The target was an AraC family transcriptional regulator from the bacterium *Lysobacter*, and the sequence used may be only one domain of it. Proteins of this family control gene expression in bacteria.

Target sequence: MDGREDFIELKDLRIPVERAQLHGWLYEDAGGEPRWSIEVSGRAQRFGDGEFVQELSPRFYDETLPLRIGDWRDLEYRDCRFRWQDDEGQGDSLPTLYLCSHLSLPLSELSLGARDGRRFALQWTGLAEANWDEDYGREMPFRIELPIAFVEQEVRFWQRGDDEDVEAAARAILRKRGLSDAHLRYREYRRFRDDPGDEHYRLVRAFFDPVE

The binder was a nanobody, a single antibody domain that meets its target mainly through three loops, CDR1, CDR2 and CDR3. Its residues are numbered sequentially along the chain shown.

Starting nanobody: QVQLVESGGGSVQAGGSLRLSCAASGSTFSISVVGWFRQAPGKEREGVAALNIGRGRTYYADSVKGRFTVSLDNAKNTVYLQMNSLKPEDTALYYCAAAESMRGTPLSPLVYDYWGQGTQVTVSA

Here is the predicted structure of the unmutated complex.
């Protein structure tokens, strides 16, 4: 109980964390690489004043961290920095605050520290825009410090035929693209379409759990 | 869930223009990227154009840069593809697609969670 209270600090607000997760994903295409995403969401809070008060759950995320790592255990001691002004975006990193809409983080400094099992010491700071009224304004400082868990590896690909072993194919893709599957346990796969006559029937998502 | 419906396809002579529309309905508040794809008979599906909704960033295949423009009308939940200077090589079935997360290149069909049924574009010489 006492050790459970993690918070998102946003200007004067301390927002209890509801969910904090790291994910791995590899979408097979020409040149597809293992990539990593982060999400930290907070409990619903009241925003606004007078008659325009809303309950909103803030969600900080980046779907494509600027990391090239071949094993989820190697997320330890990594730094990711983002500034909106950079003329050359460093890869596809696009850190965002979702709050009624997708708002920019003009500055984002994220570090993953020591690993304990599948959890990493997260420090994530920067500036956020929260445009719902002028009191919150632009470039509001935020801070998140918590142990964040790596929870899942996803592989998306086109199954070659209905009899192809999805787990084996997904593991072959992981190894081909330089991601170790030694600490991943296959869980399941899902299709986007259930009708075999649909051209997307063979588009599958394979999911793996981390194991030590 | 999200439903996507394309419209605006048709036949046009080379050099002409068409504007495709993709109307989105359902739980659209979570969509962060929309894309346009095309597939000609006997060919692989290819990404044409895409738009990251939150950042307004656009992406184009090299074969259509300068001729095609993707845009969004937030009030109508509708994404457009303006196609100018059309060529016979642009003949294809055009699809609208959407995803809750932009993971990887938005010109890859593997990024997308939701797909429309397609609208035919035919460009005659």
């Amino acid at each position: 109980m006492d050790g459970r209270e993690d918070f998102i600090e946003l200007k004067d607000l301390r927002i209890p964390v509801e969910r904090a997760q790291l994910h791995g994903w590899l979408y097979e295409d020409a040149g597809g690489e293992p990539r990593w995403s982060i999400e930290v969401s907070g409990r619903a809070q009241r925003f606004g004043d007078g008659e325009f008060v809303q309950e909103l759950s803030p969600r900080f995320y980046d779907e494509t961290l600027p990391l090239r790592i071949g094993d989820w255990r190697d997320l330890e001691y990594r730094d990711c920095r983002f500034r909106w002004q950079d003329d050359e975006g460093q890869g596809d990193s696009l850190p965002t605050l979702y709050l009624c809409s997708h708002l920019s983080l003009p500055l984002s400094e994220l570090s993953l520290g020591a690993r304990d099992g599948r959890r990493f010491a997260l420090q994530w700071t920067g500036l956020a825009e929260a445009n719902w009224d002028e009191d919150y304004g632009r470039e509001m400082p935020f801070r998140i410090e918590l142990p964040i868990a790596f929870v899942e590896q996803e592989v998306r690909f086109w199954q070659r035929g209905d009899d192809e072993d999805v787990e084996a194919a997904a593991r072959a893709i992981l190894r081909k693209r330089g991601l170790s599957d030694a600490h991943l346990r296959y869980r399941e796969y899902r299709r986007f379409r259930d009708d075999p006559g649909d051209e997307h029937y063979r588009l599958v998502r394979a999911f793996f759990d981390p194991v030590e | 869930q999200v439903q996507l419906v394309e419209s605006g396809g048709g036949s046009v002579q080379a050099g002409g223009s068409l504007r495709l529309s993709c109307a989105a309905s359902g739980s659209t508040f979570s969509i962060s990227v929309v894309g346009w794809f095309r597939q000609a008979p006997g060919k692989e599906r290819e990404g044409v154009a895409a738009l990251n909704i939150g950042r307004g960033r656009t992406y184009y295949a090299d074969s259509v840069k300068g001729r095609f423009t993707v845009s969004l009308d937030n009030a109508k939940n509708t994404v457009y593809l303006q196609m100018n200077s059309l060529k016979p090589e642009d003949t294809a079935l055009y699809y609208c697609a959407a995803a809750e997360s932009m993971r990887g290149t938005p010109l890859s069909p593997l990024v997308y969670d939701y797909w429309g049924q397609g609208t035919q574009v035919t460009v005659s010489a």

Every structure and every binding outcome described here was computed; none was measured in a laboratory.

The site on the target combined strands and loops. Trp25, Tyr27, Trp158 and Leu203 offered aromatic and greasy surface, Asp29, Glu63 and Glu154 carried negative charge, and Arg156 carried positive charge. In the starting model, CDR3 of the binder lay across this region. Its Arg103 reached Glu63 and Glu154, its Ser108 hydrogen-bonded to Asp29, and its Leu110 sat against Tyr27, Trp158 and Leu203. CDR2 lay near the target's Leu94 and Ser104. Each mutant below was built on the best design so far, called the current lead, which at first was the starting nanobody.

## Mutant 1: Arg103Gly and Ser108Val

The Arg103Gly, Ser108Val mutant showed poorer predicted binding than the current lead, which stayed unchanged. Both edits fell in CDR3. In the lead, Arg103 formed salt bridges with the target's Glu63 and Glu154 and packed on Trp25 and Tyr27, while Ser108 hydrogen-bonded to Asp29. The new residues had no reliably modelled position. Glycine has no charged side chain and valine's cannot hydrogen-bond, so lost polar contacts probably contributed, but the two edits cannot be separated.

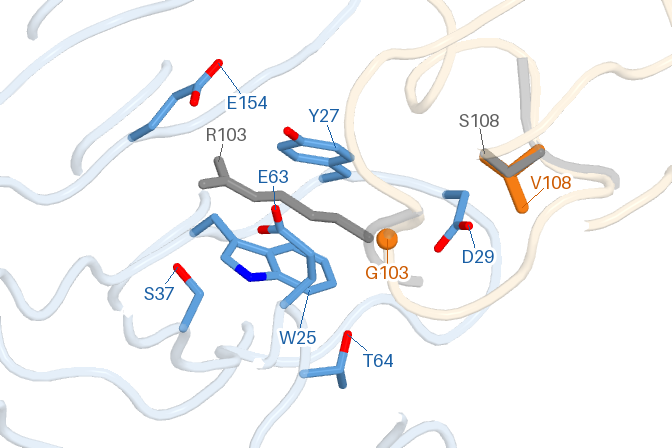
Arg103Gly and Ser108Val, with the old side chains in gray, the new ones in orange and target residues including Trp25, Asp29, Glu63 and Glu154 in blue. These views use one predicted model apiece and draw its polar contacts as dashes; the text counts only contacts that most of the models share.

## Mutant 2: Phe29Leu and Arg103Tyr

Where Phe29Leu and Arg103Tyr were made together, the binder's modelled affinity slipped, and neither edit was kept. Phe29, in CDR1, had only marginal contact with the target's Tyr98 and His102. Arg103 again had the larger role, with its salt bridges to Glu63 and Glu154. Neither replacement could be placed with confidence. Tyrosine lacks arginine's positive charge, a likely handicap beside two acids, though the pairing leaves the share of each edit open.

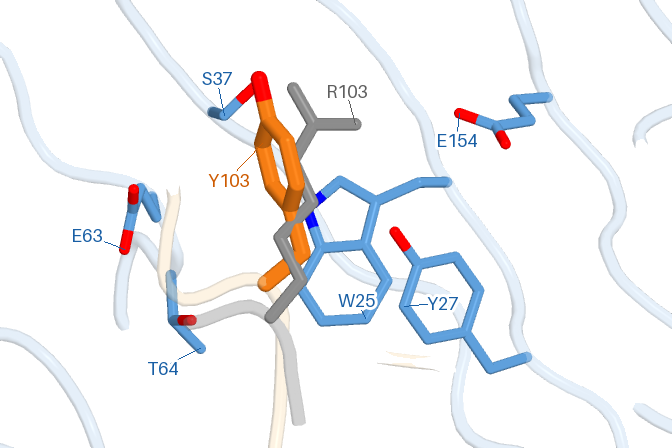
Arg103Tyr in CDR3, near the target's Trp25, Tyr27, Glu63 and Glu154.

## Mutant 3: Phe29Tyr and Tyr112Glu

For binding to the target, Phe29Tyr with Tyr112Glu was predicted to be harmful, so the current lead stood. Phe29 in CDR1 grazed Tyr98 and His102, and Tyr112 in CDR3 grazed Arg156 and Phe192. The model gave no trustworthy placement for either new side chain. With such slight contacts beforehand and none readable afterwards, the contacts do not explain the result or show which edit mattered.

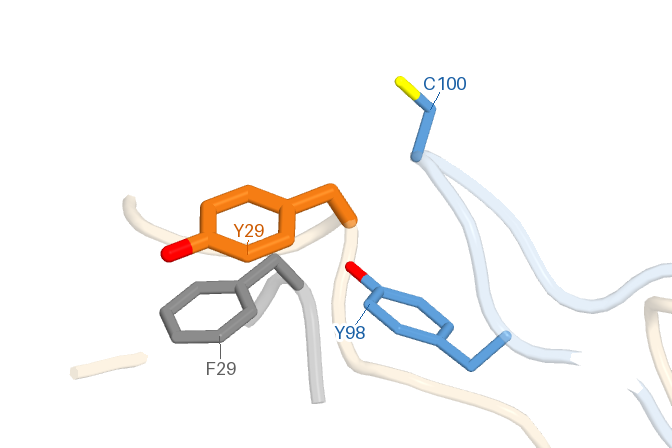
Phe29Tyr in CDR1, near the target's Tyr98 and Cys100.

## Mutant 4: Asp113Ser

With Asp113Ser, the binder likely ranked alongside the current lead, and the edit was not carried forward. Asp113, in CDR3, had formed a salt bridge with the target's Arg156; Ser113 made no lasting contact. Ser101 also lost its hydrogen bond to Glu63. Elsewhere, Ser32 now packed on His102, Arg55 on Phe82 and Arg57 on Gly89. These small gains may have offset the lost charge pairing.

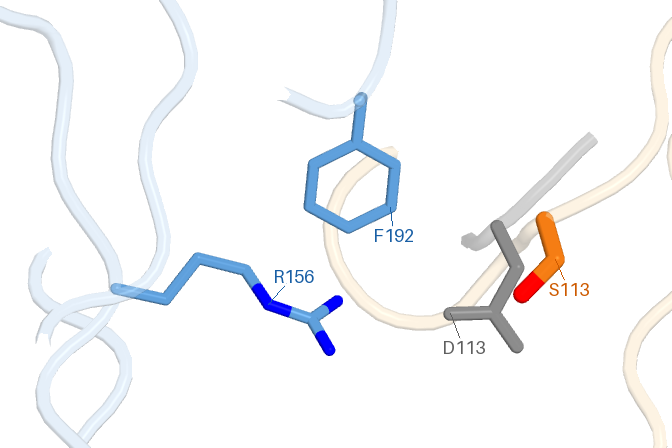
Asp113Ser in CDR3, near the target's Arg156 and Phe192.

## Mutant 5: Phe29Asp

The Phe29Asp mutant showed better predicted binding and became the current lead. In CDR1, the phenylalanine's slight contact with Tyr98 and His102 gave way to a hydrogen bond from the backbone of Asp29 to Tyr98. In CDR2, Arg55 gained a salt bridge with the target's Asp87, and Arg57 packed on Gly89. Little was lost with the aromatic ring, but the new bond did not use the aspartate side chain, so the contacts explain the gain only in part.

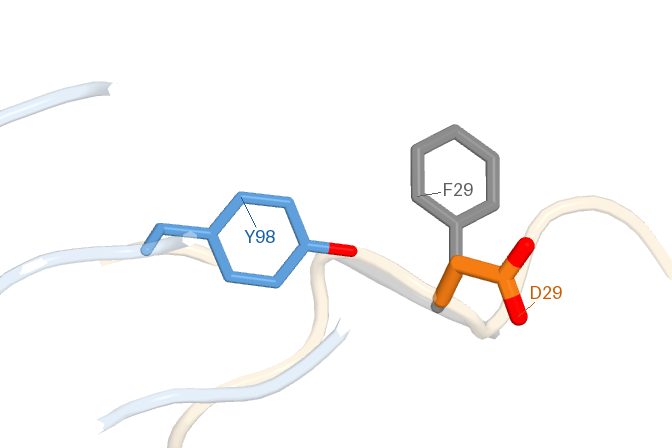
Phe29Asp in CDR1, near the target's Tyr98.

## Mutant 6: Arg103Tyr

Where Arg103Tyr was made alone, the binder's predicted affinity slipped a long way, and the lead kept its arginine. In the lead, Arg103 packed on Trp25, Tyr27 and Glu63, hydrogen-bonded to Tyr27 and Ser37, and paired with the acids Glu63 and Glu154. Tyr103 had no dependable position. The likely reason is charge: tyrosine can pack and hydrogen-bond, but it cannot form those salt bridges.

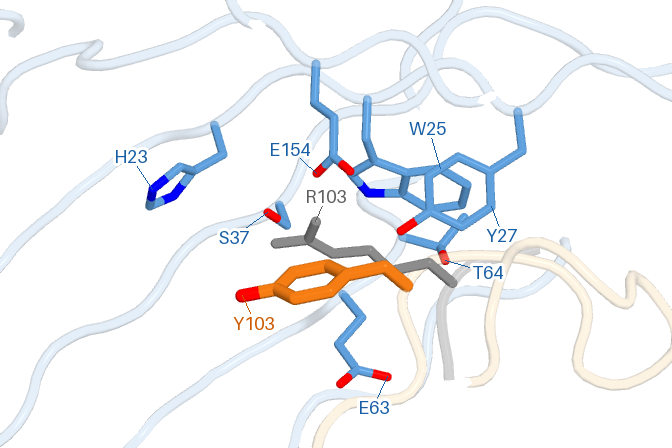
Arg103Tyr in CDR3, near the target's Trp25, Tyr27, Ser37, Glu63 and Glu154.

## Mutant 7: Arg103Leu

For binding to the target, Arg103Leu was computed to be strongly harmful, and it was dropped. The contacts at stake were those of the previous mutant, and Leu103 too was left without a clear placement. Leucine can offer greasy packing to Trp25 and Tyr27, but it has neither charge nor hydrogen-bonding groups in its side chain. It was probably a poor partner for Glu63 and Glu154.

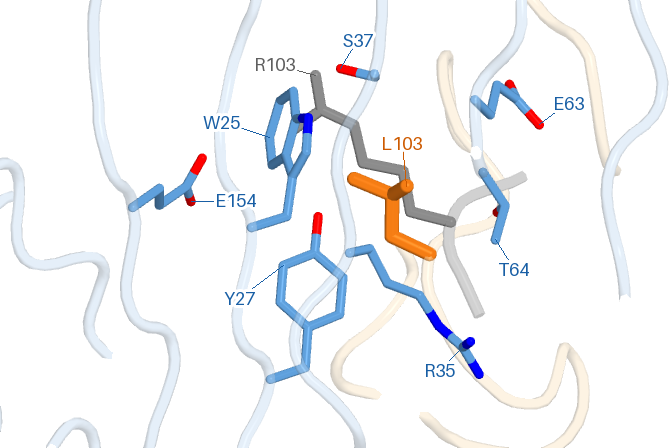
Arg103Leu in CDR3, near the target's Trp25, Tyr27, Ser37, Glu63 and Glu154.

## Mutant 8: Leu110Phe

With Leu110Phe, the binder likely ranked far above the current lead, and it became the new one, now carrying Phe29Asp and Leu110Phe. In CDR3, Leu110 had packed on the target's Tyr27, Glu28, Trp158 and Leu203. Phe110 kept those contacts, added Asp29, Arg156 and Phe157, and retained the backbone hydrogen bond to Arg156. In the framework, Glu44 gained a salt bridge with Arg160 and packed on Tyr201, while Arg45 packed on Trp158. A larger, aromatic side chain probably suited this largely aromatic patch better.

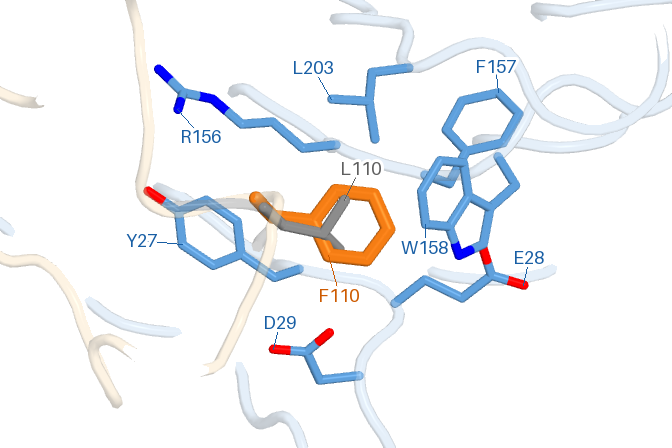
Leu110Phe in CDR3, near the target's Tyr27, Arg156, Phe157, Trp158 and Leu203.

## Mutant 9: Arg103Tyr

The Arg103Tyr mutant, now tried beside Phe110, showed poorer predicted binding, and the edit was again left out. This time the tyrosine could be placed. It packed on Trp25, Ser37 and Glu63, and its backbone hydrogen-bonded to Tyr27. Both salt bridges, to Glu63 and Glu154, were gone, as was Ser101's hydrogen bond to Glu63, though Met102 gained a backbone hydrogen bond to that residue. Replacing Arg103 also removed a like charge near Arg156, but that relief apparently did not repay the lost pairing with the acids.

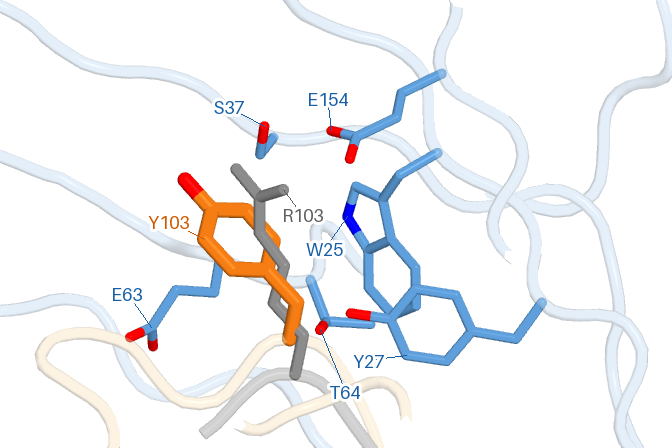
Arg103Tyr in CDR3 of the Phe110 design, near the target's Trp25, Tyr27, Ser37, Glu63 and Glu154.

## Mutant 10: Phe110Trp and Tyr112Leu

Where Phe110Trp and Tyr112Leu were made, the binder's modelled affinity fell far below the lead's, and both were discarded. Phe110 had touched seven target residues; Trp110 packed on only Asp29, Trp158 and His200, without the backbone bond to Arg156. Leu112 made no stable contact, where Tyr112 had made only slight ones. The binder shifted, and the framework contacts of Glu44 and Arg45 disappeared. Tryptophan's extra bulk may have fitted poorly, but the edits were not tested apart.

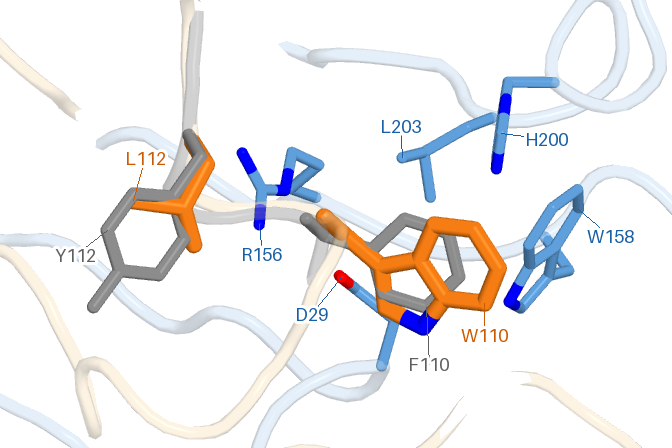
Phe110Trp and Tyr112Leu in CDR3, near the target's Asp29, Arg156, Trp158, His200 and Leu203.

## Mutant 11: Phe110Leu and Tyr114Phe

For binding to the target, Phe110Leu with Tyr114Phe was predicted to be strongly harmful, and the lead was kept. Leu110 still packed on Tyr27, Glu28, Trp158 and Leu203 and kept its backbone bond to Arg156, but contact with Asp29, Phe157 and the side of Arg156 was lost. Residue 114 made no steady contact before or after. The pose moved, and Glu44 lost its contacts with Arg160 and Tyr201. Leucine's smaller, non-aromatic side chain is a likely cause, in line with the gain when Leu110Phe was made alone.

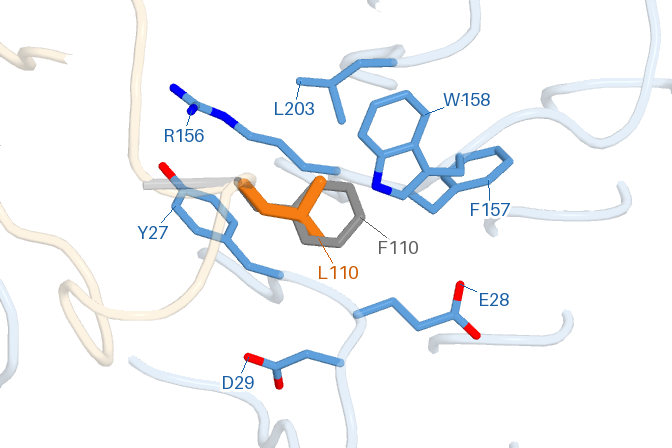
Phe110Leu in CDR3, near the target's Tyr27, Arg156, Phe157, Trp158 and Leu203.

## Mutant 12: Ser32Phe and Asp113Ser

With Ser32Phe and Asp113Ser, the binder likely ranked above the current lead, and both edits were carried forward. In CDR1, Ser32 had made no steady contact, whereas Phe32 packed on the target's Leu94 and His102, and nearby Ser30 now packed on Tyr98. In CDR3, Ser113 exchanged the salt bridge with Arg156 for packing on Phe192. Trp115 lost its contact with Leu203. Asp113Ser alone had earlier been neutral, so the new aromatic packing of Phe32 may have mattered more, though Ser32Phe was never tested alone.

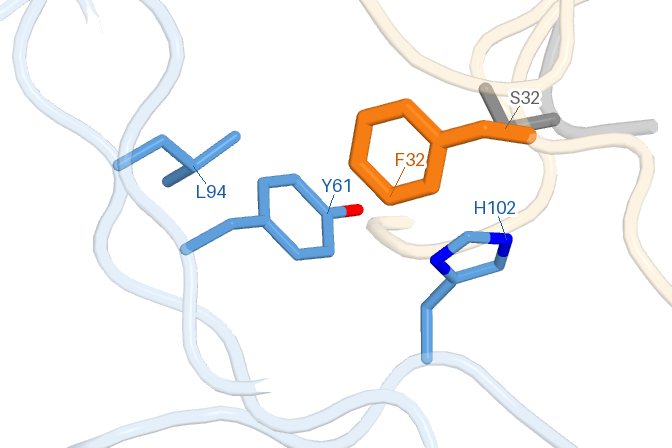
Ser32Phe in CDR1, near the target's Tyr61, Leu94 and His102.

## Mutant 13: Ser108Leu

The Ser108Leu mutant showed far poorer predicted binding, and the lead kept its serine. In CDR3, Ser108 had hydrogen-bonded to the target's Asp29; Leu108 packed on Ala30 instead. The pose shifted, costing Ser30 its contact with Tyr98 and Glu44 its packing on Trp158 and Tyr201, while Asn52 and Arg55 found new contacts around Leu94 and Trp84. Leucine is larger than serine and cannot hydrogen-bond through its side chain, so it probably suited the spot beside Asp29 badly.

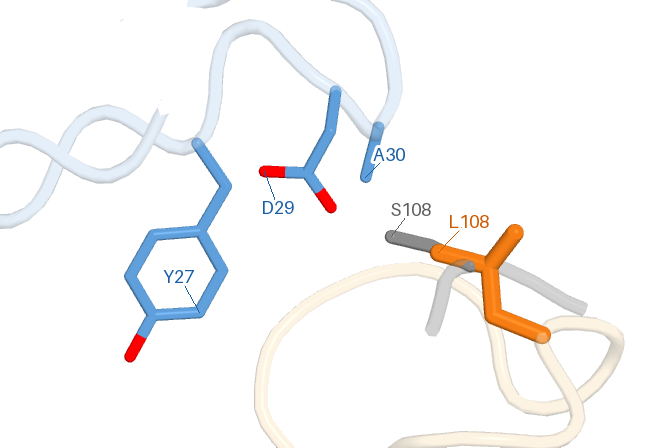
Ser108Leu in CDR3, near the target's Tyr27, Asp29 and Ala30.

## Mutant 14: Asn52Ser and Ser108Tyr

Where Asn52Ser and Ser108Tyr were made, this binder's expected affinity dropped heavily, and neither was adopted. Asn52, in CDR2, had only brushed Leu94, and Ser52 made no steady contact. Tyr108 packed on Ala30 and lost the hydrogen bond to Asp29, although tyrosine also has a hydroxyl group. The pose shifted, again with the loss of Ser30 and Glu44 packing. Bulk at position 108 is a plausible cause, but the edits came as a pair.

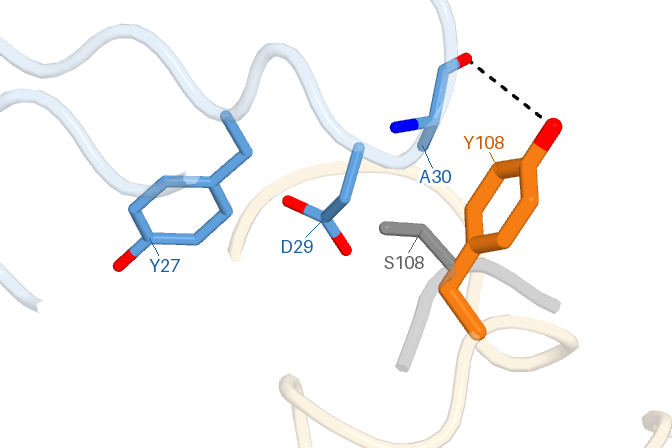
Ser108Tyr in CDR3, near the target's Tyr27, Asp29 and Ala30.

## Mutant 15: Ser30Thr

For binding to the target, Ser30Thr was predicted to be inconsequential, and the lead stayed as it was. In CDR1, Ser30 had packed on Tyr98 and made a backbone hydrogen bond to His102. Thr30 kept the bond but lost the packing. Threonine is a close, polar relative of serine, which may be why so little changed.

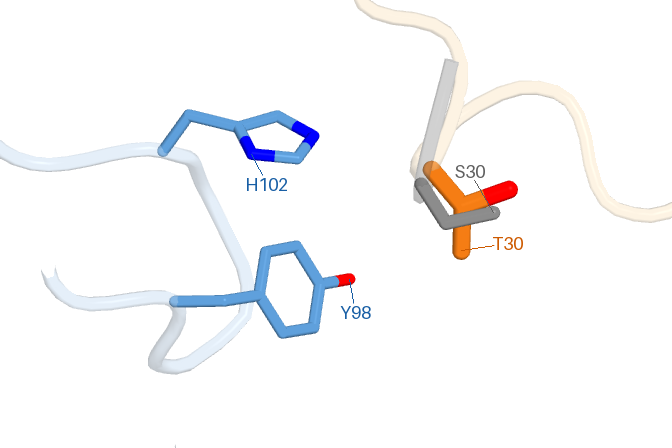
Ser30Thr in CDR1, near the target's Tyr98 and His102.

## Mutant 16: Phe32Leu and Phe110Tyr

With Phe32Leu and Phe110Tyr, the binder likely ranked below the current lead, and neither edit was kept. Leu32 held on to His102 but lost Leu94. Tyr110 packed on Trp158, Phe192, His200 and Leu203, giving up Tyr27, Glu28, Asp29, Phe157 and both contacts with Arg156. The pose shifted, and Ser30 and Glu44 lost packing. Tyrosine's added polar group may have suited the greasy patch less well, but the paired edits share the result.

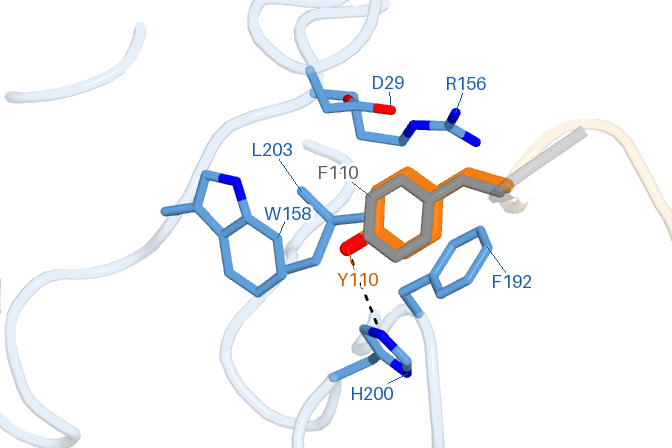
Phe32Leu and Phe110Tyr, showing position 110 near the target's Asp29, Arg156, Trp158, Phe192, His200 and Leu203.

## The final design

The best design overall was the lead from the twelfth mutant, carrying Phe29Asp, Ser32Phe, Leu110Phe and Asp113Ser. It was predicted to bind far better than the starting nanobody, with a confidently modelled interface.

Final nanobody: QVQLVESGGGSVQAGGSLRLSCAASGSTDSIFVVGWFRQAPGKEREGVAALNIGRGRTYYADSVKGRFTVSLDNAKNTVYLQMNSLKPEDTALYYCAAAESMRGTPLSPFVYSYWGQGTQVTVSA

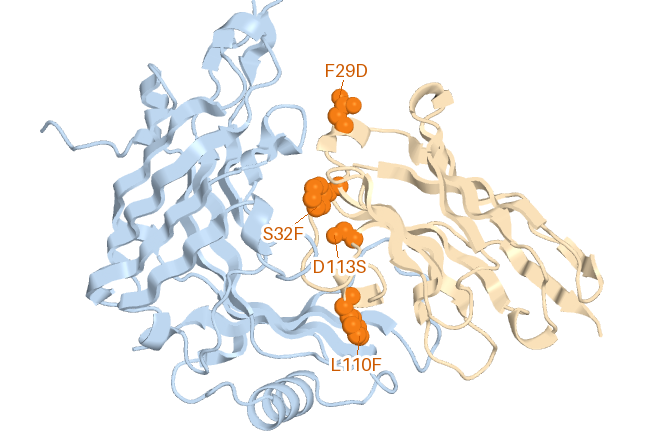
The whole final complex, with the target in pale blue, the binder in pale orange and the side chains that differ from the start as orange spheres.

## What this target wants from a binder

The predictions favored a CDR3 that matched charge at one end and filled an aromatic patch at the other. At position 103, they favored arginine, facing the target's Glu63 and Glu154. Tyrosine and leucine each did worse there alone, and glycine did worse as part of a pair. At position 110, they favored phenylalanine against Tyr27, Phe157, Trp158 and Leu203. Its advantage over leucine was shown by a single edit, while tryptophan and tyrosine fared worse only in pairs. Between these, position 108 favored small, polar serine beside Asp29. Leucine alone was harmful, and valine and tyrosine came with poorer results in pairs.

CDR1 played a supporting part. Aspartate was favored at position 29, for reasons the contacts only partly explain. Phenylalanine at position 32 probably helped by packing on Leu94 and His102, but it was never isolated. Position 30 tolerated serine or threonine, and position 113 accepted serine in place of aspartate at no clear cost.

What the predictions advise against is giving up the positive charge at 103, placing a bulky residue at 108, or shrinking the aromatic side chain at 110.